# Mutating a nanobody against a fungal BTB domain-containing protein

The target was a BTB domain-containing protein from Glomeromycetes, possibly a single domain of it: MTTTTTTTTTTQFLPLDQFVPDLQNVDFQGHLQLIDGIPINYILEKLHNLGPSYYNDKSTADTELHIKGYNKNPFFVHKEYLILQSNFFQKVFKNLTSGDVVTIGLPFPQNFEPILEYLYDGNDDKLYESLDADNYKKIWENVKYLGLGVKAVAVCEAFQEYSET

The starting nanobody, numbered sequentially rather than by an antibody scheme: QVQLQESGGGLVQAGGSLRLSCAASGSTSSVRFYGWYRQAPGKEREQVAGIYGDIFEVYADSVKGRFTISRDNDTVYLQMNSLKPEDTAVYYCAAATGEDWRSPSDMDYWGQGTQVTVSS

This is the structural model for those sequences.
């Protein structure tokens, strides 16, 4: 419930790192499904509940992200939302220092933002509703390139199946 | 067994530009990351920019919007625009063959450095 008023006044200092411990040296490929004894899906649920409050918020972000060739740079991002859900970003952030500026390329740079929103809110229906006949293959290629999990791929597959009927 | 040779340093007035080059030779296919580092007198060596394969580039906040790293085969460039006196330092090219690339200790190979001096 609620939070709109509270988040606009004090929450810019809410330390996201309290939810996600230090992941340096963690083998994310299925060898560690718990972080400090907490299941990773529970951590993601908490992060996604907070995500809309942190999305693209310069005051709380740890990294300035640029997409090569995109016309709406930069994005102000939080490593926890990226590294837990993307093999590509795990590699990128493994060695980043807070305050660094990162530029990445994508197969379809102009189709990045719906994916970033999804990383923050975890909302499958919203991602699905953002798809259309012109963009879904482009978003799907970006999803594969970024190494997102099976849920994001399934959204793209569901759209393809629906649009072919 | 990678050798790195920097060039392009020199004296330039504030607001000017320089382009540094780093020629890599030897077993360069093993290199995952090329970085530019700088060290001013009395300061610790700091990473200013780096490029990881064909995947991403990273920049220190102090040089964002002014410096651009690029790579063409085995030559790495650092385009430095809008130079300030505080950019004065010896600039080093470095290469890492592992996946870690943050600190100077992650670098396996270093060039000899090239001096950049920015006069006010």
């Amino acid at each position: 419930m609620t939070t709109t008023t509270t988040t606009t006044t004090t929450t810019q200092f809410l330390p996201l790192d309290q939810f996600v411990p230090d992941l340096q040296n963690v083998d994310f490929q299925g060898h560690l499904q718990l972080i400090d004894g907490i299941p990773i899906n529970y951590i993601l649920e908490k992060l996604h509940n907070l995500g809309p409050s942190y999305y693209n918020d310069k005051s709380t972000a740890d990294t300035e992200l640029h997409i090569k060739g995109y016309n709406k740079n930069p994005f102000f991002v939080h490593k926890e939302y990226l590294i837990l859900q993307s093999n590509f970003f795990q590699k990128v952030f493994k060695n980043l220092t807070s305050g660094d500026v990162v530029t990445i390329g994508l197969p379809f740079p102009q189709n990045f933002e719906p994916i970033l929103e999804y990383l923050y809110d975890g909302n499958d229906d919203k991602l699905y509703e953002s798809l259309d006949a012109d963009n879904y293959k482009k978003i799907w290629e970006n999803v594969k390139y970024l190494g997102l999990g099976v849920k994001a791929v399934a959204v793209c597959e569901a759209f393809q199946e629906y649009s072919e009927t | 067994q990678v050798q790195l040779q920097e060039s392009g340093g020199g004296l330039v007035q504030a607001g000017g530009s320089l382009r540094l080059s780093c020629a890599a030779s030897g077993s360069t296919s093993s290199v995952r990351f090329y970085g530019w580092y700088r060290q001013a007198p009395g300061k610790e060596r700091e990473q200013v920019a780096g490029i990881y394969g064909d995947i991403f580039e990273v920049y220190a906040d102090s040089v964002k919007g002014r410096f651009t790293i690029s790579r063409d085969n085995d030559t790495v460039y650092l385009q430095m625009n809008s130079l300030k006196p505080e950019d004065t330092a010896v600039y080093y090219c470095a290469a890492a063959t592992g996946e870690d690339w943050r600190s100077p200790s992650d670098m396996d190979y270093w060039g000899q450095g090239t001096q950049v001096t920015v006069s006010s």

Every structure and outcome described here was computed, and none was measured.

1. E57→K, in CDR2, was predicted to impair binding severely. E57 had formed a salt bridge with the target's K68 and a backbone hydrogen bond with its T103. The mutant had no reliable placement on the target, probably because reversing the charge set two lysines against each other. The starting design remained the running best.

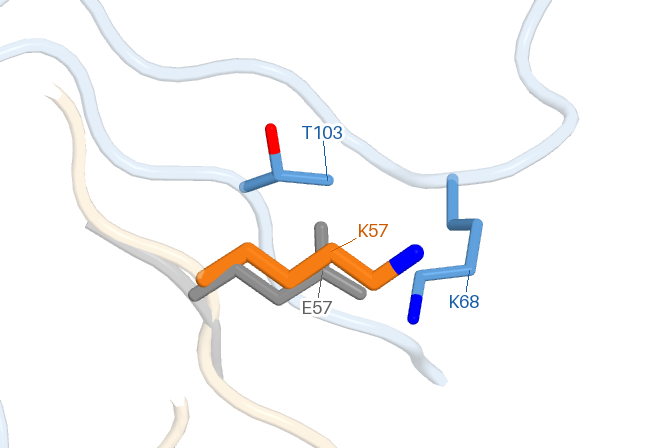
E57→K overlaid on the earlier pose, with the old side chain gray, the new one orange, and target K68 and T103 blue. In every panel, a dashed line is a polar contact in that particular model; the text goes by what most predictions agree on, which may be fewer bonds.

2. I55→G, in CDR2, brought a large predicted loss and was discarded. Isoleucine had rested against F88 on a target helix. Glycine offers no side chain to cover that ring and also loosens the backbone, either of which could explain why no convincing complex emerged.

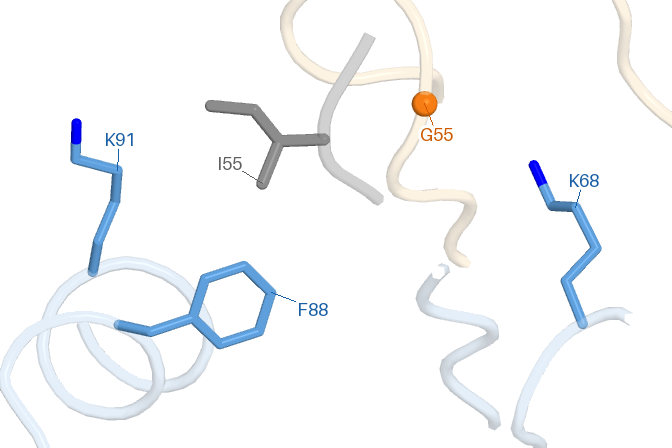
I55→G overlaid on the earlier pose, with target K68, F88 and K91.

3. With F56→Q, in CDR2, predicted affinity fell steeply. The phenylalanine had lain against the target's V92, whereas the mutant's position was uncertain. A polar amide was probably a poor match for this hydrophobic spot, and F56 stayed.

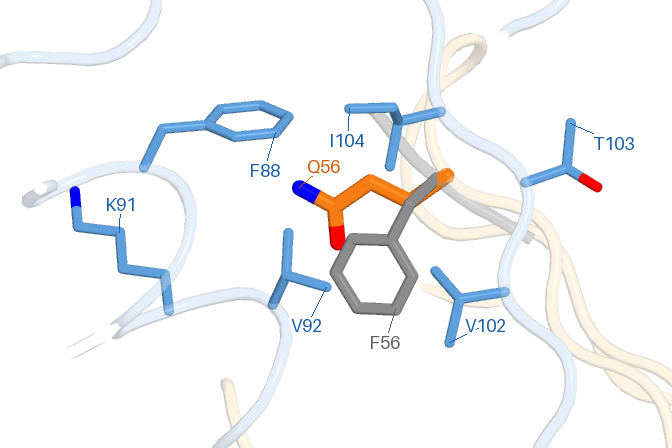
F56→Q among target F88, V92 and I104.

4. E99→L, in CDR3, made the nanobody far less likely to bind, by the model. Leucine could not replace the glutamate's salt bridge to the target's K94, and no dependable binding mode was found. This suggested that the site suited a polar, acidic residue, and E99 was retained.

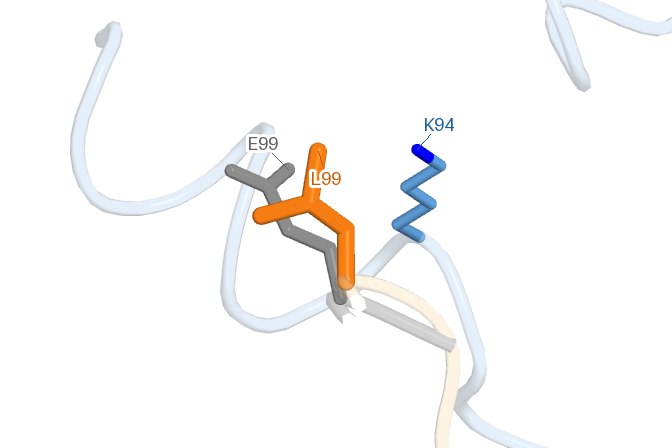
E99→L overlaid on the earlier pose, beside target K94.

5. E99→P + D106→S, both in CDR3, was expected to give a much weaker binder. The bridge to target K94 again lost its acid, while the binder's D106 had made no lasting contact. The modelled complex was too uncertain to apportion the loss, and neither mutation was kept.

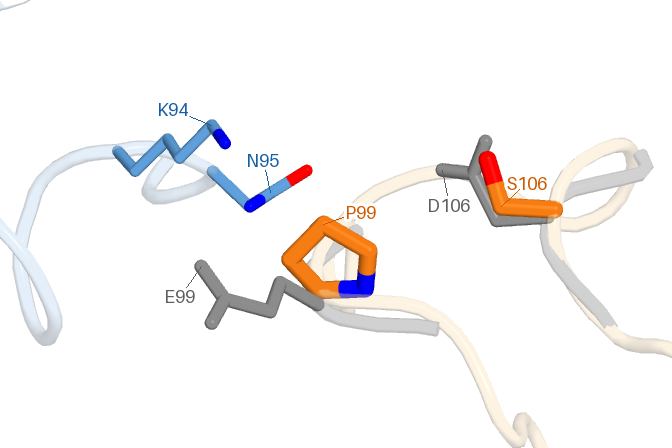
E99→P + D106→S overlaid on the earlier pose, with target K94 and N95.

6. Y52→T, in CDR2, caused a large predicted loss and was dropped. The tyrosine had only grazed the target's K91, yet the mutant could not be placed reliably. So faint a contact did not explain the result; perhaps the ring helped shape the loop.

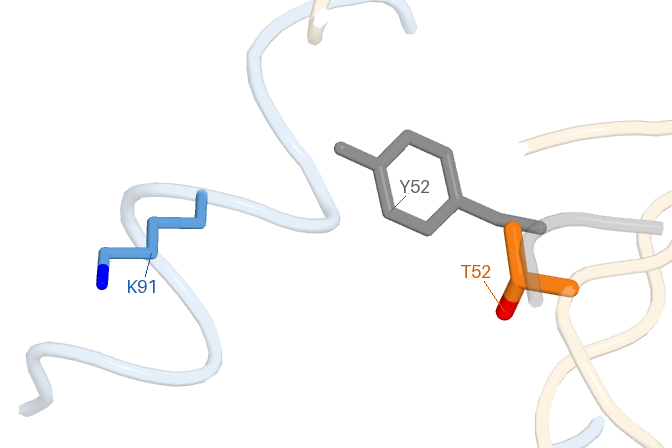
Y52→T beside target K91.

7. V58→R + D100→N, in CDR2 and CDR3, was predicted to impair binding greatly. V58 had nestled against the target's L96 and D100, and the binder's own D100 had paired with target K94. Crowding by arginine, loss of the charge pair or both may have left the complex ill defined. The starting design still stood.

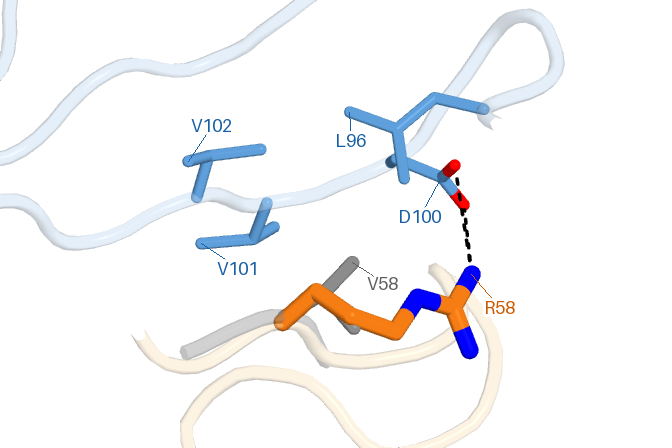
V58→R among target L96, D100, V101 and V102.

8. With I55→Y + R102→K, in CDR2 and CDR3, predicted affinity rose, and the pair entered the running best. Y55 kept the contact with target F88, now between two aromatic residues, and added a backbone hydrogen bond to target G105. K102 lay against the target's N95, as arginine had, and gained a salt bridge to the target's D100. This step alone could not divide the credit.

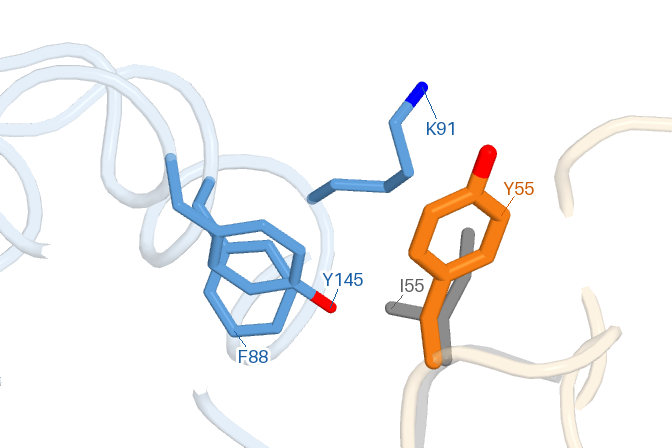
I55→Y with target F88, K91 and Y145.

9. Y59→V, in CDR2, gave a predicted gain and was carried forward. Both residues made the same backbone hydrogen bond to V101 on a target strand. The difference appeared nearby, where the binder's framework residue D61 now touched target G99 and hydrogen-bonded to target D100. Valine, smaller and well suited to strands, may have let this stretch settle closer.

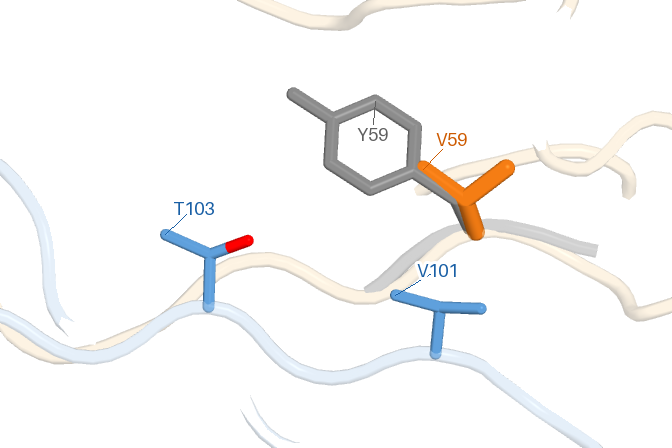
Y59→V beside target V101 and T103.

10. D54→S + F56→W, both in CDR2, left predicted affinity about level and was not adopted. Serine gave up a marginal contact with target Y145. Tryptophan kept phenylalanine's contacts with target V92 and I104 and also reached F88 and K91. Elsewhere, the binder's Y52 lost its contact with K91, and CDR3 hydrogen bonds were rearranged, so gains and losses may have cancelled.

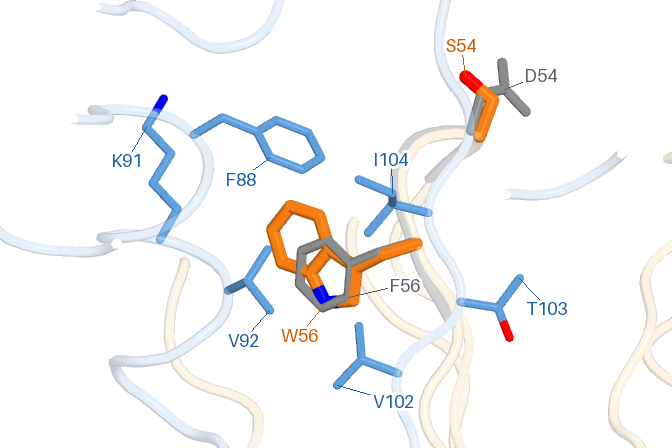
D54→S + F56→W with target F88, K91, V92 and I104.

11. F56→D was expected to make a far weaker binder and was rejected. Phenylalanine had covered the target's V92 and I104, while aspartate yielded no trustworthy complex. Burying a charge against those hydrophobic side chains would be costly, in line with the glutamine result in step 3.

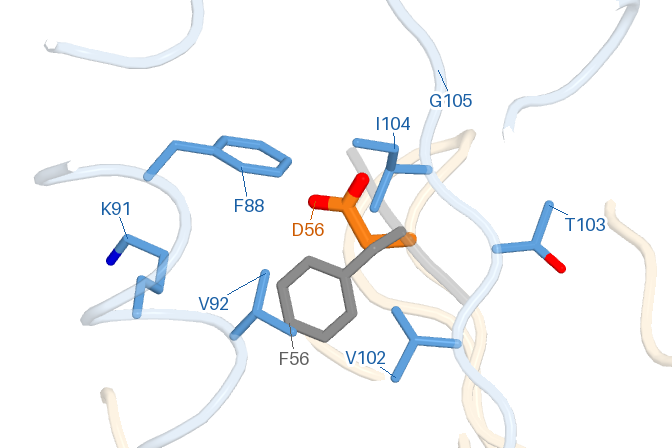
F56→D overlaid on the earlier pose, among target F88, V92 and I104.

12. V59→I made no clear difference to predicted binding, so valine stayed. The hydrogen bond to target V101 persisted. Because it joined two backbones, it was plausibly indifferent to an exchange between similar branched side chains.

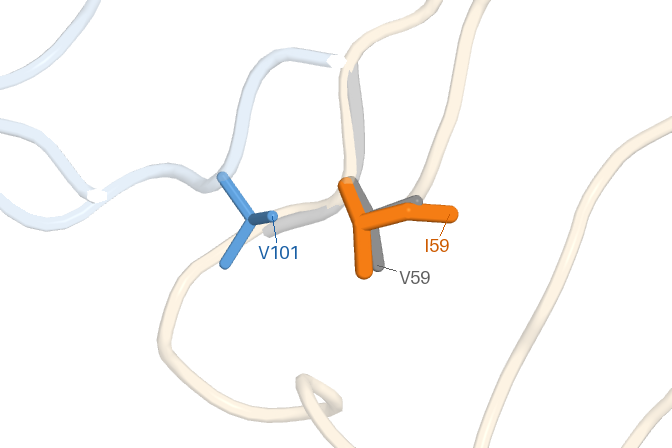
V59→I beside target V101.

13. D54→S + E57→P sent predicted affinity sharply down and was set aside. D54 had merely brushed target Y145, but E57 had held target K68 and T103. Proline lacks both the charge and a backbone NH, making it the likelier reason that the model found no secure fit, although it was not tested alone.

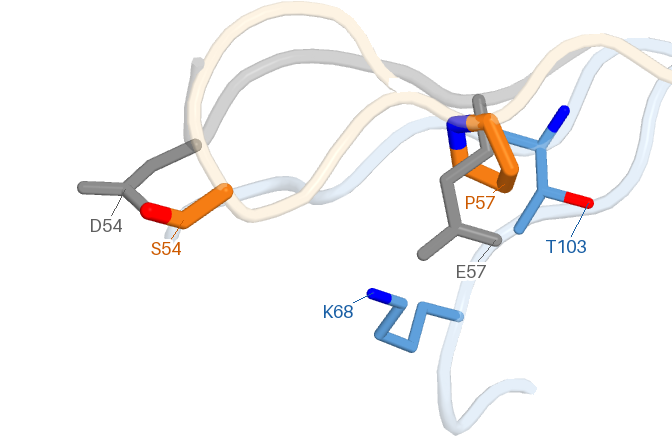
D54→S + E57→P overlaid on the earlier pose, with target K68 and T103.

14. F56→A was predicted to improve binding and joined the running best. Alanine still touched target V92 but no longer reached I104. The binder's Y52 shifted from target K91 to V92, its V58 gained contact with target D100, and its E99 gained a backbone hydrogen bond to target N95, while the binder's D61 and D100 each lost a hydrogen bond. A small nonpolar residue may have made room for its neighbours to fit better.

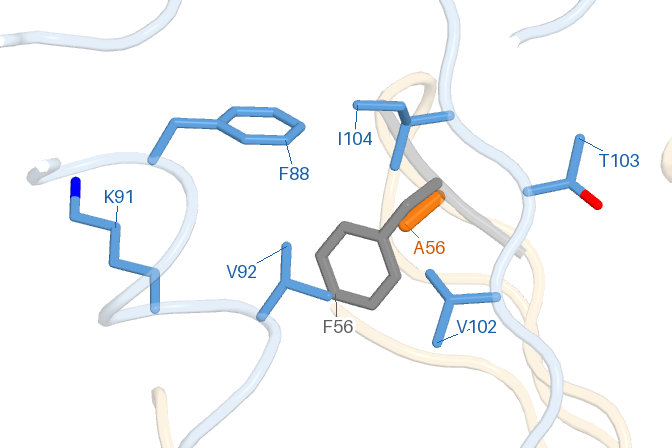
F56→A among target K91, V92 and I104.

15. Y55→I, a return to the starting residue, made binding less likely by the model. Both side chains lay against target F88, so the contacts did not explain the difference, though a broad ring may cover F88 better. Tyrosine stayed, and this isolated reversal suggested that it had contributed in step 8.

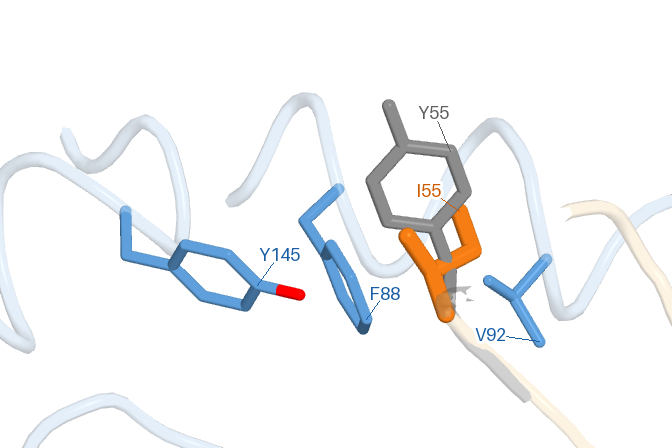
Y55→I with target F88, V92 and Y145.

16. A56→H + E57→R produced a large predicted loss and was not kept. Histidine put a polar ring where alanine had met target V92, and arginine put a positive charge where glutamate had paired with target K68. No reliable complex resulted. Earlier steps made both mutations suspect, and this one could not separate them.

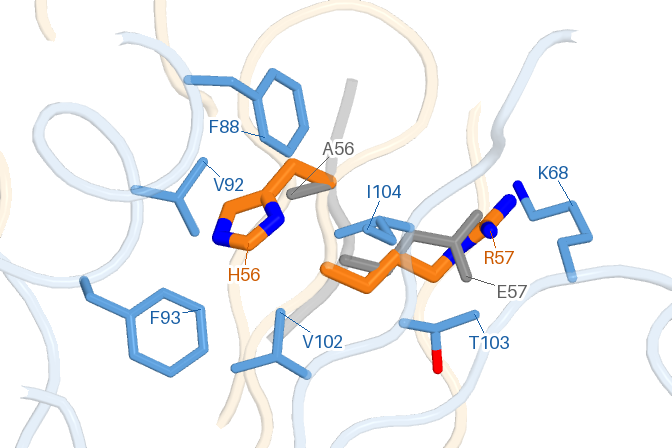
A56→H + E57→R overlaid on the earlier pose, with target K68, V92 and T103.

17. With E99→P, this time alone, predicted affinity fell. The backbone hydrogen bond to target N95 disappeared, leaving proline only skimming K94 and N95. Its rigid ring may have bent CDR3 unfavorably, and the missing charge near K94 may also have mattered. E99 was retained.

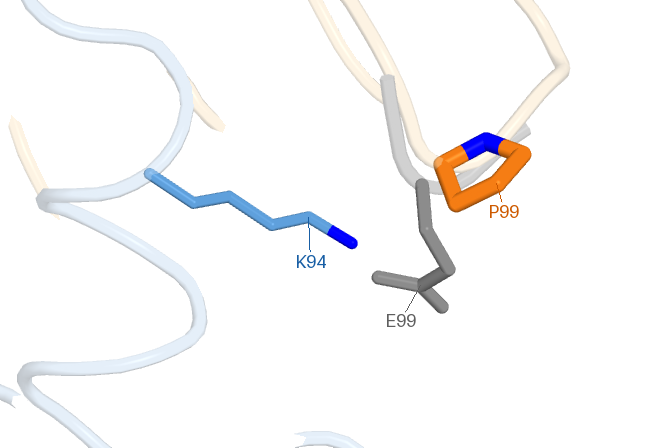
E99→P beside target K94.

18. Y52→H was predicted to impair binding severely. Tyrosine had been resting on target V92, whereas histidine made only glancing contact with target K91. Together with the threonine result, this suggested a need for a large aromatic side chain. The running best was unchanged.

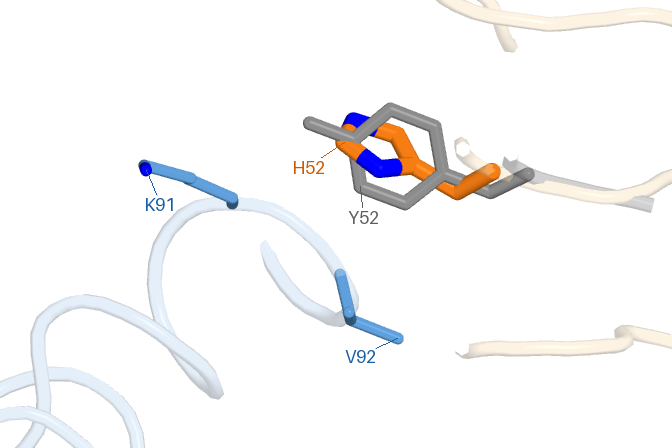
Y52→H with target K91 and V92.

The best design overall came from step 14 and carried I55→Y + F56→A + Y59→V + R102→K. It had a confidently modelled interface and was expected to be a much stronger binder than the starting nanobody.

Its sequence was: QVQLQESGGGLVQAGGSLRLSCAASGSTSSVRFYGWYRQAPGKEREQVAGIYGDYAEVVADSVKGRFTISRDNDTVYLQMNSLKPEDTAVYYCAAATGEDWKSPSDMDYWGQGTQVTVSS

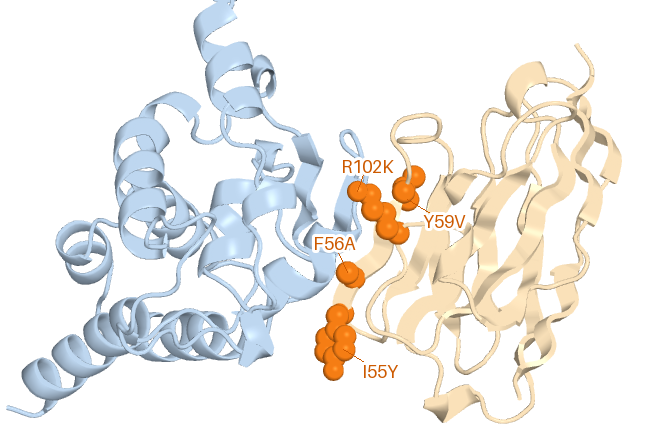
The final complex, with the target pale blue, the binder pale orange and the side chains that differ from the start as orange spheres.

For this target, the predictions favored a CDR2 that covered the hydrophobic helix residues F88 and V92 while pairing with a target strand. Tyrosine did best at binder positions 52 and 55. Position 56 called for a nonpolar side chain, with alanine ahead of the large aromatics. The binder's E57 supplied both an acid for target K68 and a backbone bond to T103, while valine or isoleucine suited position 59, opposite target V101. Alongside them, the binder's V58 met target L96, and its framework K64 paired with target E64.

In CDR3, the favored design kept acidic E99 and D100 near the target's K94 and N95. The binder's W101 lay against target V92, N95 and L96, and its K102 against N95, although W101 was never mutated and positions 100 and 102 were never changed alone. The predictions argued against a positive charge or proline at binder position 57, polar or charged residues at 56, glycine at 55, smaller side chains at 52, and leucine or proline at 99.